Designing a nanobody against NAD(P)H-dependent oxidoreductase subunit E

The target is NAD(P)H-dependent oxidoreductase subunit E from Bacillota.

Target sequence: MKIEICVGSSCTMMSAMNILDYFEDWAENMRERAEEAEVEIEEIEVIPIKCRRNCKGAYDASPVVYINGEIIENANNDKILEEIFKVYDFKGLM

Starting nanobody, numbered sequentially like the target: QVQLVESGGGLVQAGGSLRLSCTASGYISSTTVMAWYRQAPGKERELVAAILSKDVTKYADSVKGRFTISRDNTKNTVSLQMDSLKPEDTAVYYCNAVDLGAPNFRKDIFWGQGTQVTVSS

Every structure and binding effect described here is predicted by computer, not measured.

1. What do T31E, V33F and L100N do to the starting nanobody? Prediction: The modelled interaction gets far weaker, with no reliable placement on the target. Originally, binder Thr31 rests against target Asp78 and Leu81, while binder Val33 and Leu100 both cover target Phe85 and Met94. An acid near Asp78, extra bulk at 33 and a polar group at 100 could each be responsible. The starting design remains the current lead.

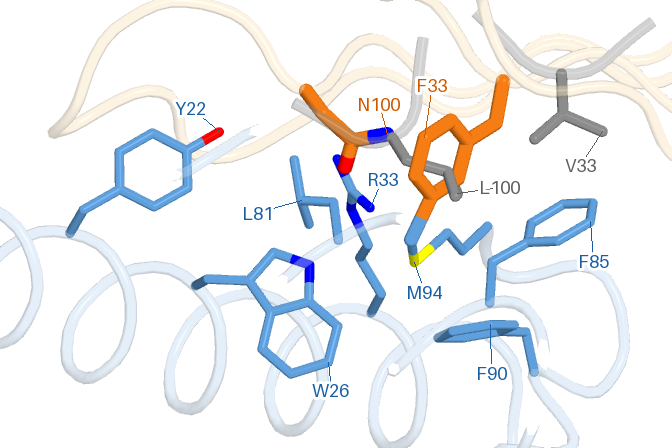
L100N and V33F near target Phe85, Phe90 and Met94, with old side chains gray, new ones orange and target residues blue. Each close-up shows one of several predicted models, with close polar atoms joined by dashes; the text follows the consensus of the predictions, so the two can differ.

2. How does the mutant with S30D, L52G and S53H fare? Prediction: It is a far poorer predicted binder and finds no convincing position. In the current lead, Ser30 and Ser53 hydrogen-bond to target Asp78 and Glu82, respectively, and binder Leu52 lies against target Glu82 and Phe85. Aspartate may repel Asp78, and glycine leaves no side chain to cover Phe85.

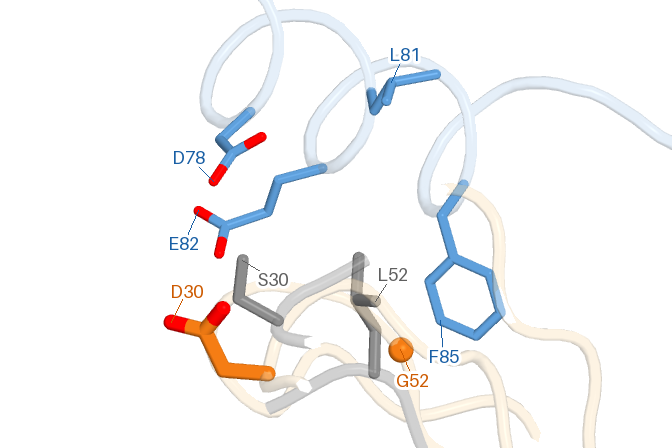
L52G and S30D, overlaid on the earlier pose, near target Asp78, Glu82 and Phe85.

3. What follows from T31L, S53R and N104W? Prediction: The modelled interface deteriorates. Binder Arg53 turns a hydrogen bond with target Glu82 into a salt bridge, but losses elsewhere apparently outweigh it. Binder Leu31 lacks threonine's contact with target Leu81, binder Trp104 loses the backbone hydrogen bond to target Arg33, and binder Ser30 lets go of target Asp78.

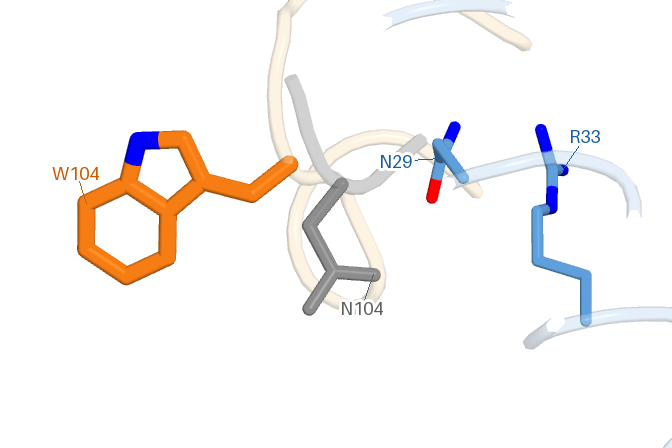
N104W with target Asn29 and Arg33.

4. What happens with A50L, K58N and A102Y? Prediction: The modelled interaction becomes much weaker, leaving the complex uncertain. The current lead's Ala50 sits against target Phe85, where leucine may not fit. Its Lys58 hydrogen-bonds to the backbone of target Phe85 and Tyr88, which the shorter asparagine may not reach. Binder Ala102 has no steady contact to lose.

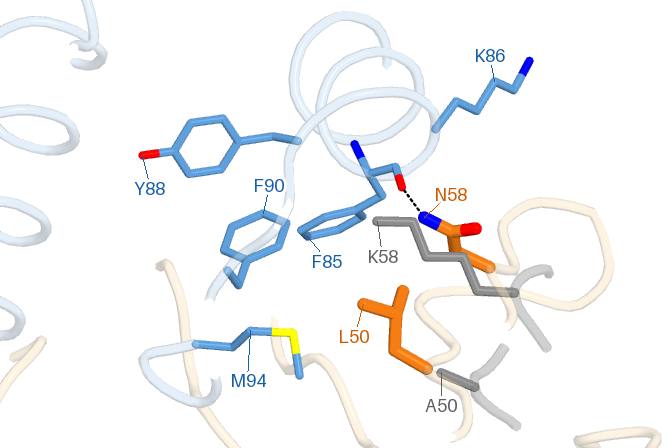
K58N and A50L near target Phe85, Lys86 and Tyr88.

5. How do V33W and V56Y affect the design? Prediction: The modelled interface deteriorates sharply, and no dependable arrangement emerges. Both binder valines touch target Phe85, with Val56 also meeting target Glu82 and Lys86. Two large rings may crowd a helix surface that compact side chains already fit.

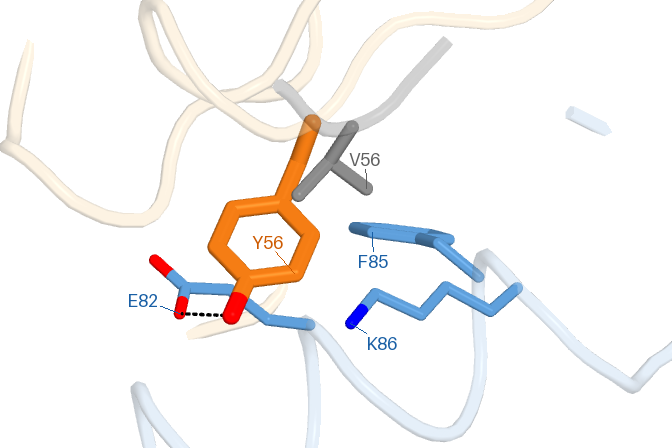
V56Y beside target Glu82, Phe85 and Lys86.

6. What comes of G101L, R106D and I109L? Prediction: The modelled interaction is about as strong as before, and the current lead stays. Binder Leu101 keeps the backbone hydrogen bond to target Tyr22 and adds nonpolar contact with target Trp26 and Leu81. However, the salt bridge from binder Arg106 to target Glu36 goes, as do some contacts with target Asp78 and Phe85. Gains and losses plausibly cancel.

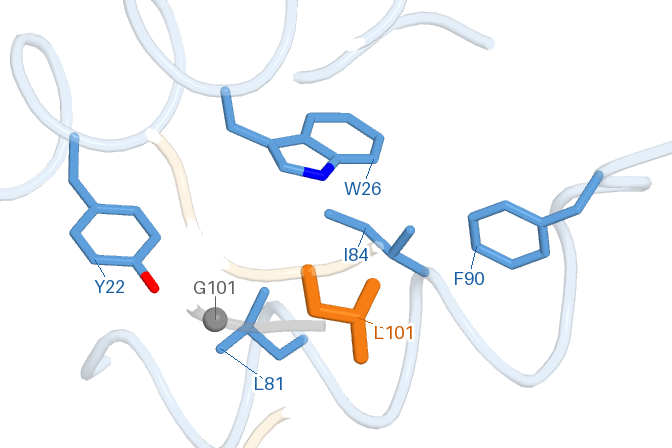
G101L among target Tyr22, Trp26 and Leu81.

7. What is the effect of L100Y, N104E and R106G? Prediction: This is a much poorer predicted binder, with no trustworthy fit. Tyrosine may be too large or polar for the place binder Leu100 occupies among target Phe85, Phe90 and Met94. Glycine at 106 also removes the charge that pairs with target Glu36.

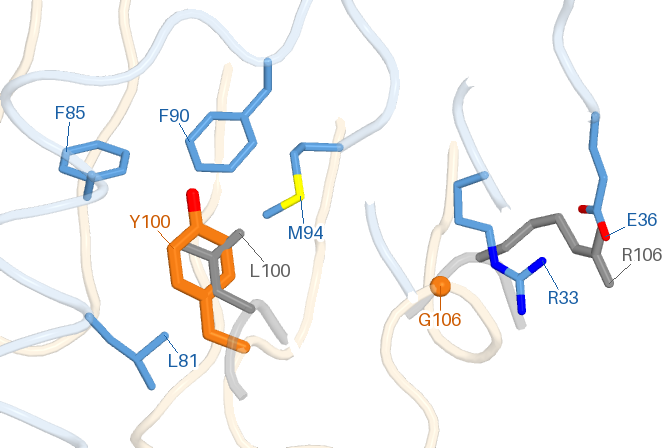
L100Y and R106G with target Glu36, Phe85, Phe90 and Met94.

8. Where do V33Y, L52W and T57N take the design? Prediction: The modelled interaction gets weaker. Binder Tyr33 and Trp52 keep their predecessors' contacts and extend to target Phe90 and Leu81, respectively, while binder position 57 still only grazes target Phe85. Yet the nanobody shifts, and its Ser30 and Thr31 lose hold of target Asp78 and Leu81. The rings may gain contact at the cost of displacing CDR1.

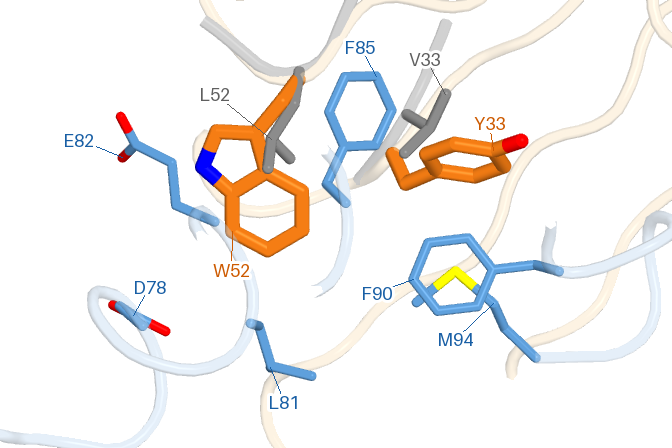
L52W and V33Y near target Leu81, Phe85 and Phe90.

9. What about T32I, G101R and N104D? Prediction: The mutant is a poorer predicted binder. Its Arg101 adds contact with target Leu81, but its Ile32 finds no steady partner and its Asp104 loses the backbone hydrogen bond to target Arg33. Binder Ser30 and Thr31 also release target Asp78 and Leu81, respectively, which new packing elsewhere seems not to offset.

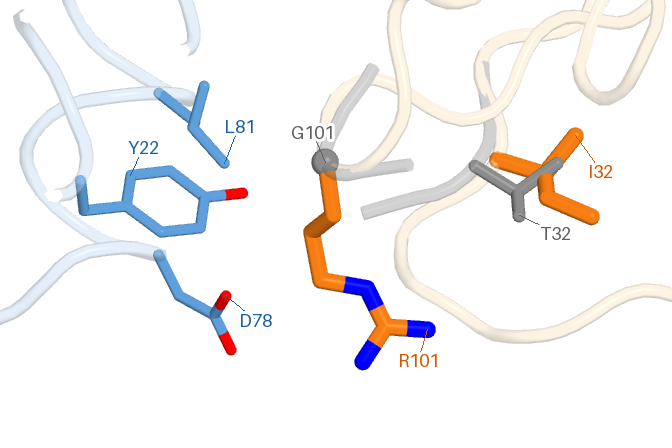
G101R and T32I with target Tyr22, Asp78 and Leu81.

10. How does the design respond to K58L and L100M? Prediction: The modelled interface deteriorates greatly, and the nanobody cannot be placed with confidence. A leucine side chain cannot reproduce the hydrogen bonds from binder Lys58 to the target backbone. Methionine keeps binder position 100 nonpolar but is more flexible, so either substitution may contribute.

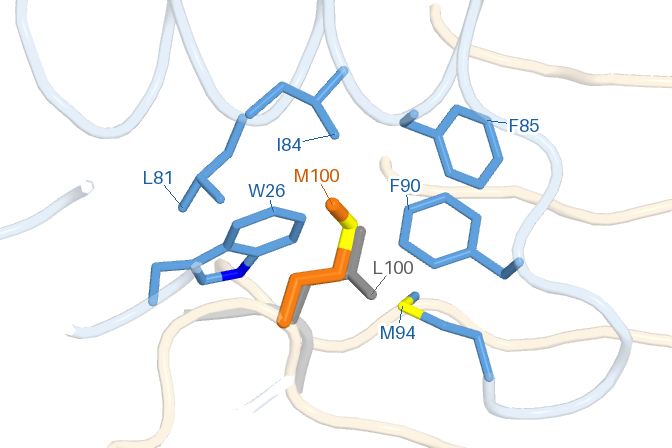
L100M among target Trp26, Phe85, Phe90 and Met94.

11. What do V33I and A50G change? Prediction: The modelled interaction weakens. Binder Ile33 meets target Phe85 and Met94 just as valine does, but binder Gly50 hardly reaches Phe85, and binder Leu100 loses both of those target residues. Even adding one carbon and removing another appears to disturb the fit here.

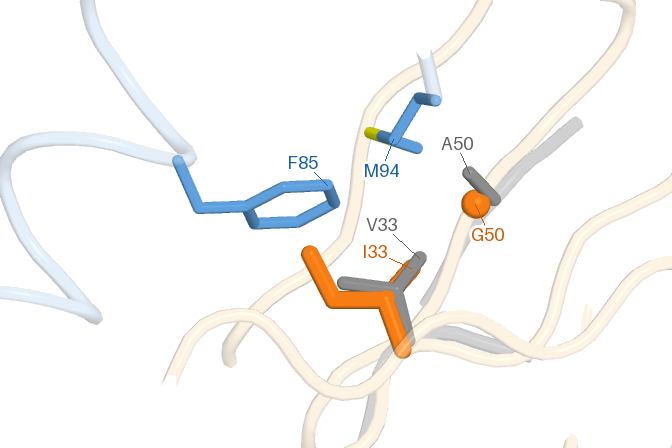
V33I and A50G beside target Phe85 and Met94.

12. What happens with L52I, L100I and D108Y? Prediction: The modelled interface improves, making this mutant the current lead. Binder Ile52 keeps leucine's contacts. Binder Ile100 retains target Phe90 and the backbone hydrogen bond to target Trp26, while trading target Phe85 and Met94 for Leu81. Binder Phe105 now reaches Phe90 too, although binder Tyr37 loses its hydrogen bond to Met94. Since binder Tyr108 has no steady partner, repacking around Phe90 is a possible cause, but no substitution is tested alone.

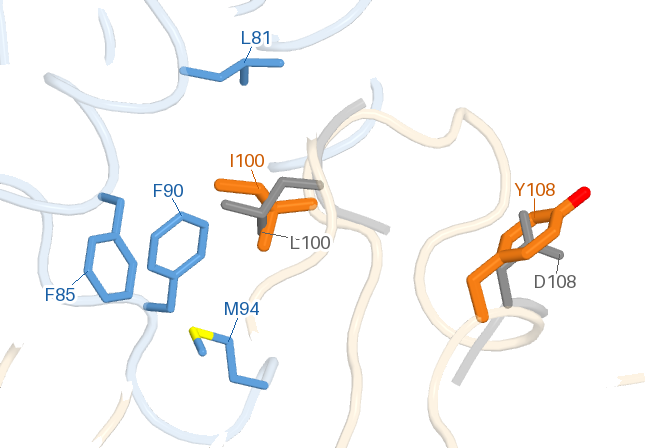
L100I and D108Y with target Leu81, Phe85, Phe90 and Met94.

13. How do I52M and F105W affect the current lead? Prediction: They yield a poorer predicted binder. Binder Met52 adds contact with target Leu81, but binder Trp105 lies on target Met30 instead of Arg33 and Phe90. Binder Ile100 also parts from Phe90, so uncovering that ring may be the cost.

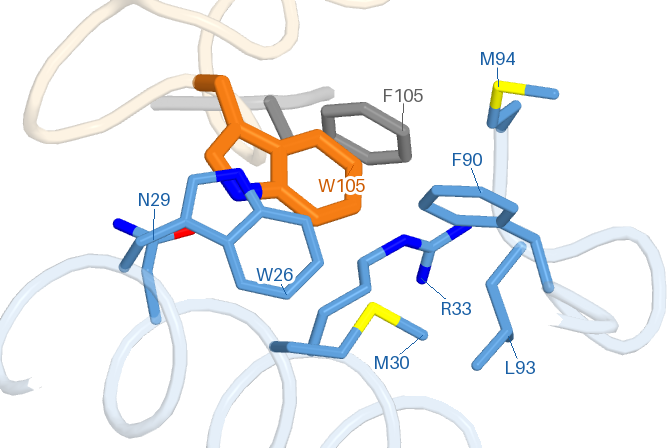
F105W near target Met30, Arg33 and Phe90.

14. What results from S53F, G101P and F105M? Prediction: The modelled interface deteriorates. Binder Phe53 and Pro101 pack against the target but give up hydrogen bonds to its Glu82 and Tyr22, respectively, and binder Met105 makes no lasting contact. The nanobody shifts, perhaps partly because proline restricts the loop and has no backbone NH to donate.

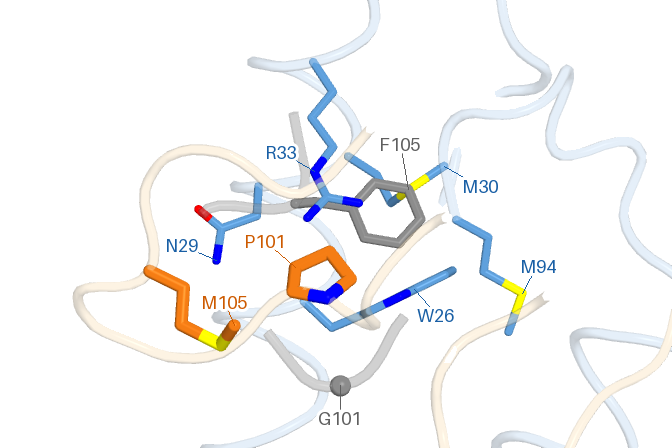
F105M and G101P near target Trp26, Asn29 and Arg33, with the old binder overlaid on the new pose.

15. How does the mutant with S53D, V98T and N104V fare? Prediction: It is a better predicted binder and becomes the current lead. Its Thr98 stays against target Met94, its Val104 only brushes target Asn29, and its Asp53 replaces a hydrogen bond to target Glu82 with a nearby like charge. These contacts do not explain the gain, which may arise indirectly. Binder Asp99 and Tyr108 now engage target Arg33, and binder Tyr37 regains its bond to Met94, though binder Gly101 and Phe105 lose contacts.

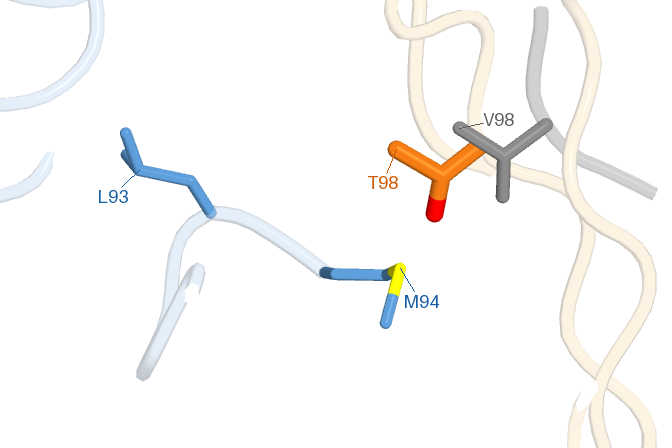
V98T beside target Leu93 and Met94.

16. What is the effect of I52L and A102Y? Prediction: The modelled interaction gets stronger, and this mutant takes over as the current lead. Binder Ala102 offers a backbone hydrogen bond to target Tyr22 and packing against target Trp26. Tyrosine keeps both and spreads across target Tyr22, Asp25 and Asn29, a mixed aromatic and polar surface suited to its ring and hydroxyl. That probably helps, since the restored binder Leu52 has unchanged partners and binder Tyr37 loses its bond to target Met94, but the two substitutions are not separated.

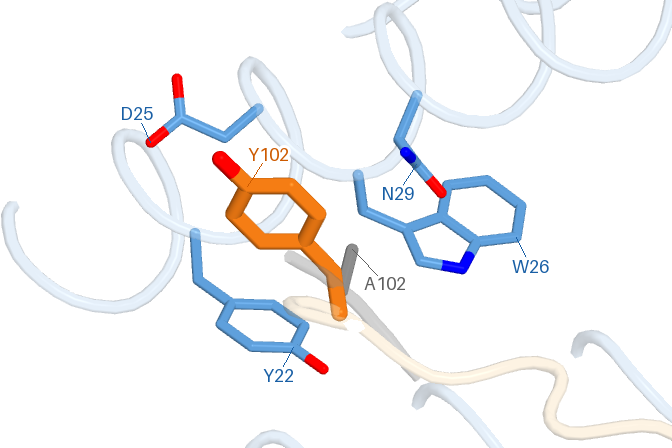
A102Y with target Tyr22, Asp25, Trp26 and Asn29.

17. What comes of D99M, I100L and Y108R? Prediction: The modelled interaction is far weaker, with no credible docking. In the current lead, Asp99 hydrogen-bonds through its backbone to target Arg33, and binder Tyr108 leans on the same arginine. Removing an acid and adding a positive charge there may cause repulsion. Leucine at 100 seems a less likely cause, as the starting design accommodates it.

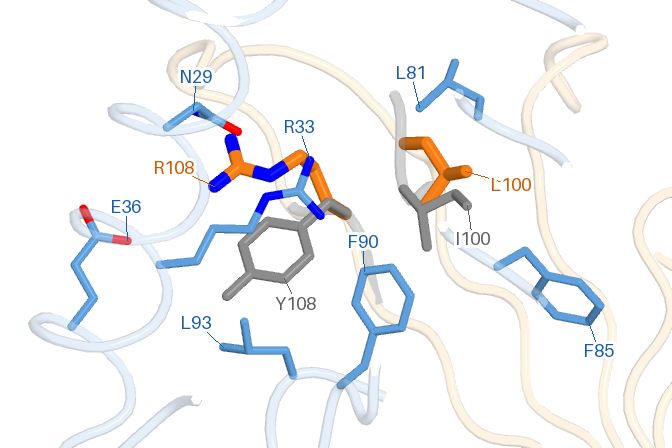
I100L and Y108R, overlaid on the earlier pose, near target Arg33, Glu36 and Phe90.

The best design is mutant 16, a far better predicted binder than the start, with a confidently modelled interface. It carries S53D, V98T, L100I, A102Y, N104V and D108Y.

Final sequence: QVQLVESGGGLVQAGGSLRLSCTASGYISSTTVMAWYRQAPGKERELVAAILDKDVTKYADSVKGRFTISRDNTKNTVSLQMDSLKPEDTAVYYCNATDIGYPVFRKYIFWGQGTQVTVSS

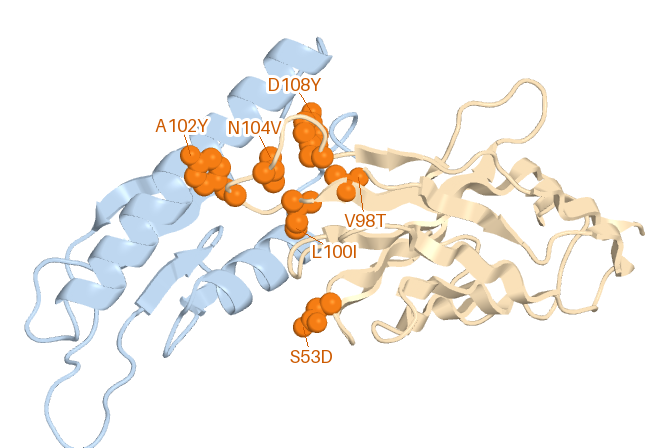
The final complex, with the target pale blue, the binder pale orange and side chains that differ from the start as orange spheres.

What does this target want from a binder? The predictions favor compact nonpolar side chains around target Phe85, supplied by binder Val33, Ala50, Leu52 and Val56, with binder Lys58 bonding to the adjacent target backbone. In CDR3 they favor isoleucine at 100 against target Phe90 and tyrosine at 102 along the target helix from Tyr22 to Asn29. Binder Thr98 and Ile109 cover target Met94, while binder Tyr108 and the backbone of binder Asp99 and Gly101 hold target Arg33.

The predictions disfavor mutants with aromatic residues at binder position 33, glycine at 50 or 52, a replacement for Lys58, or added positive charge near target Arg33. Those with asparagine, tyrosine or methionine at 100 also fare badly. All these substitutions come in combinations, so each warning is an inference about its position.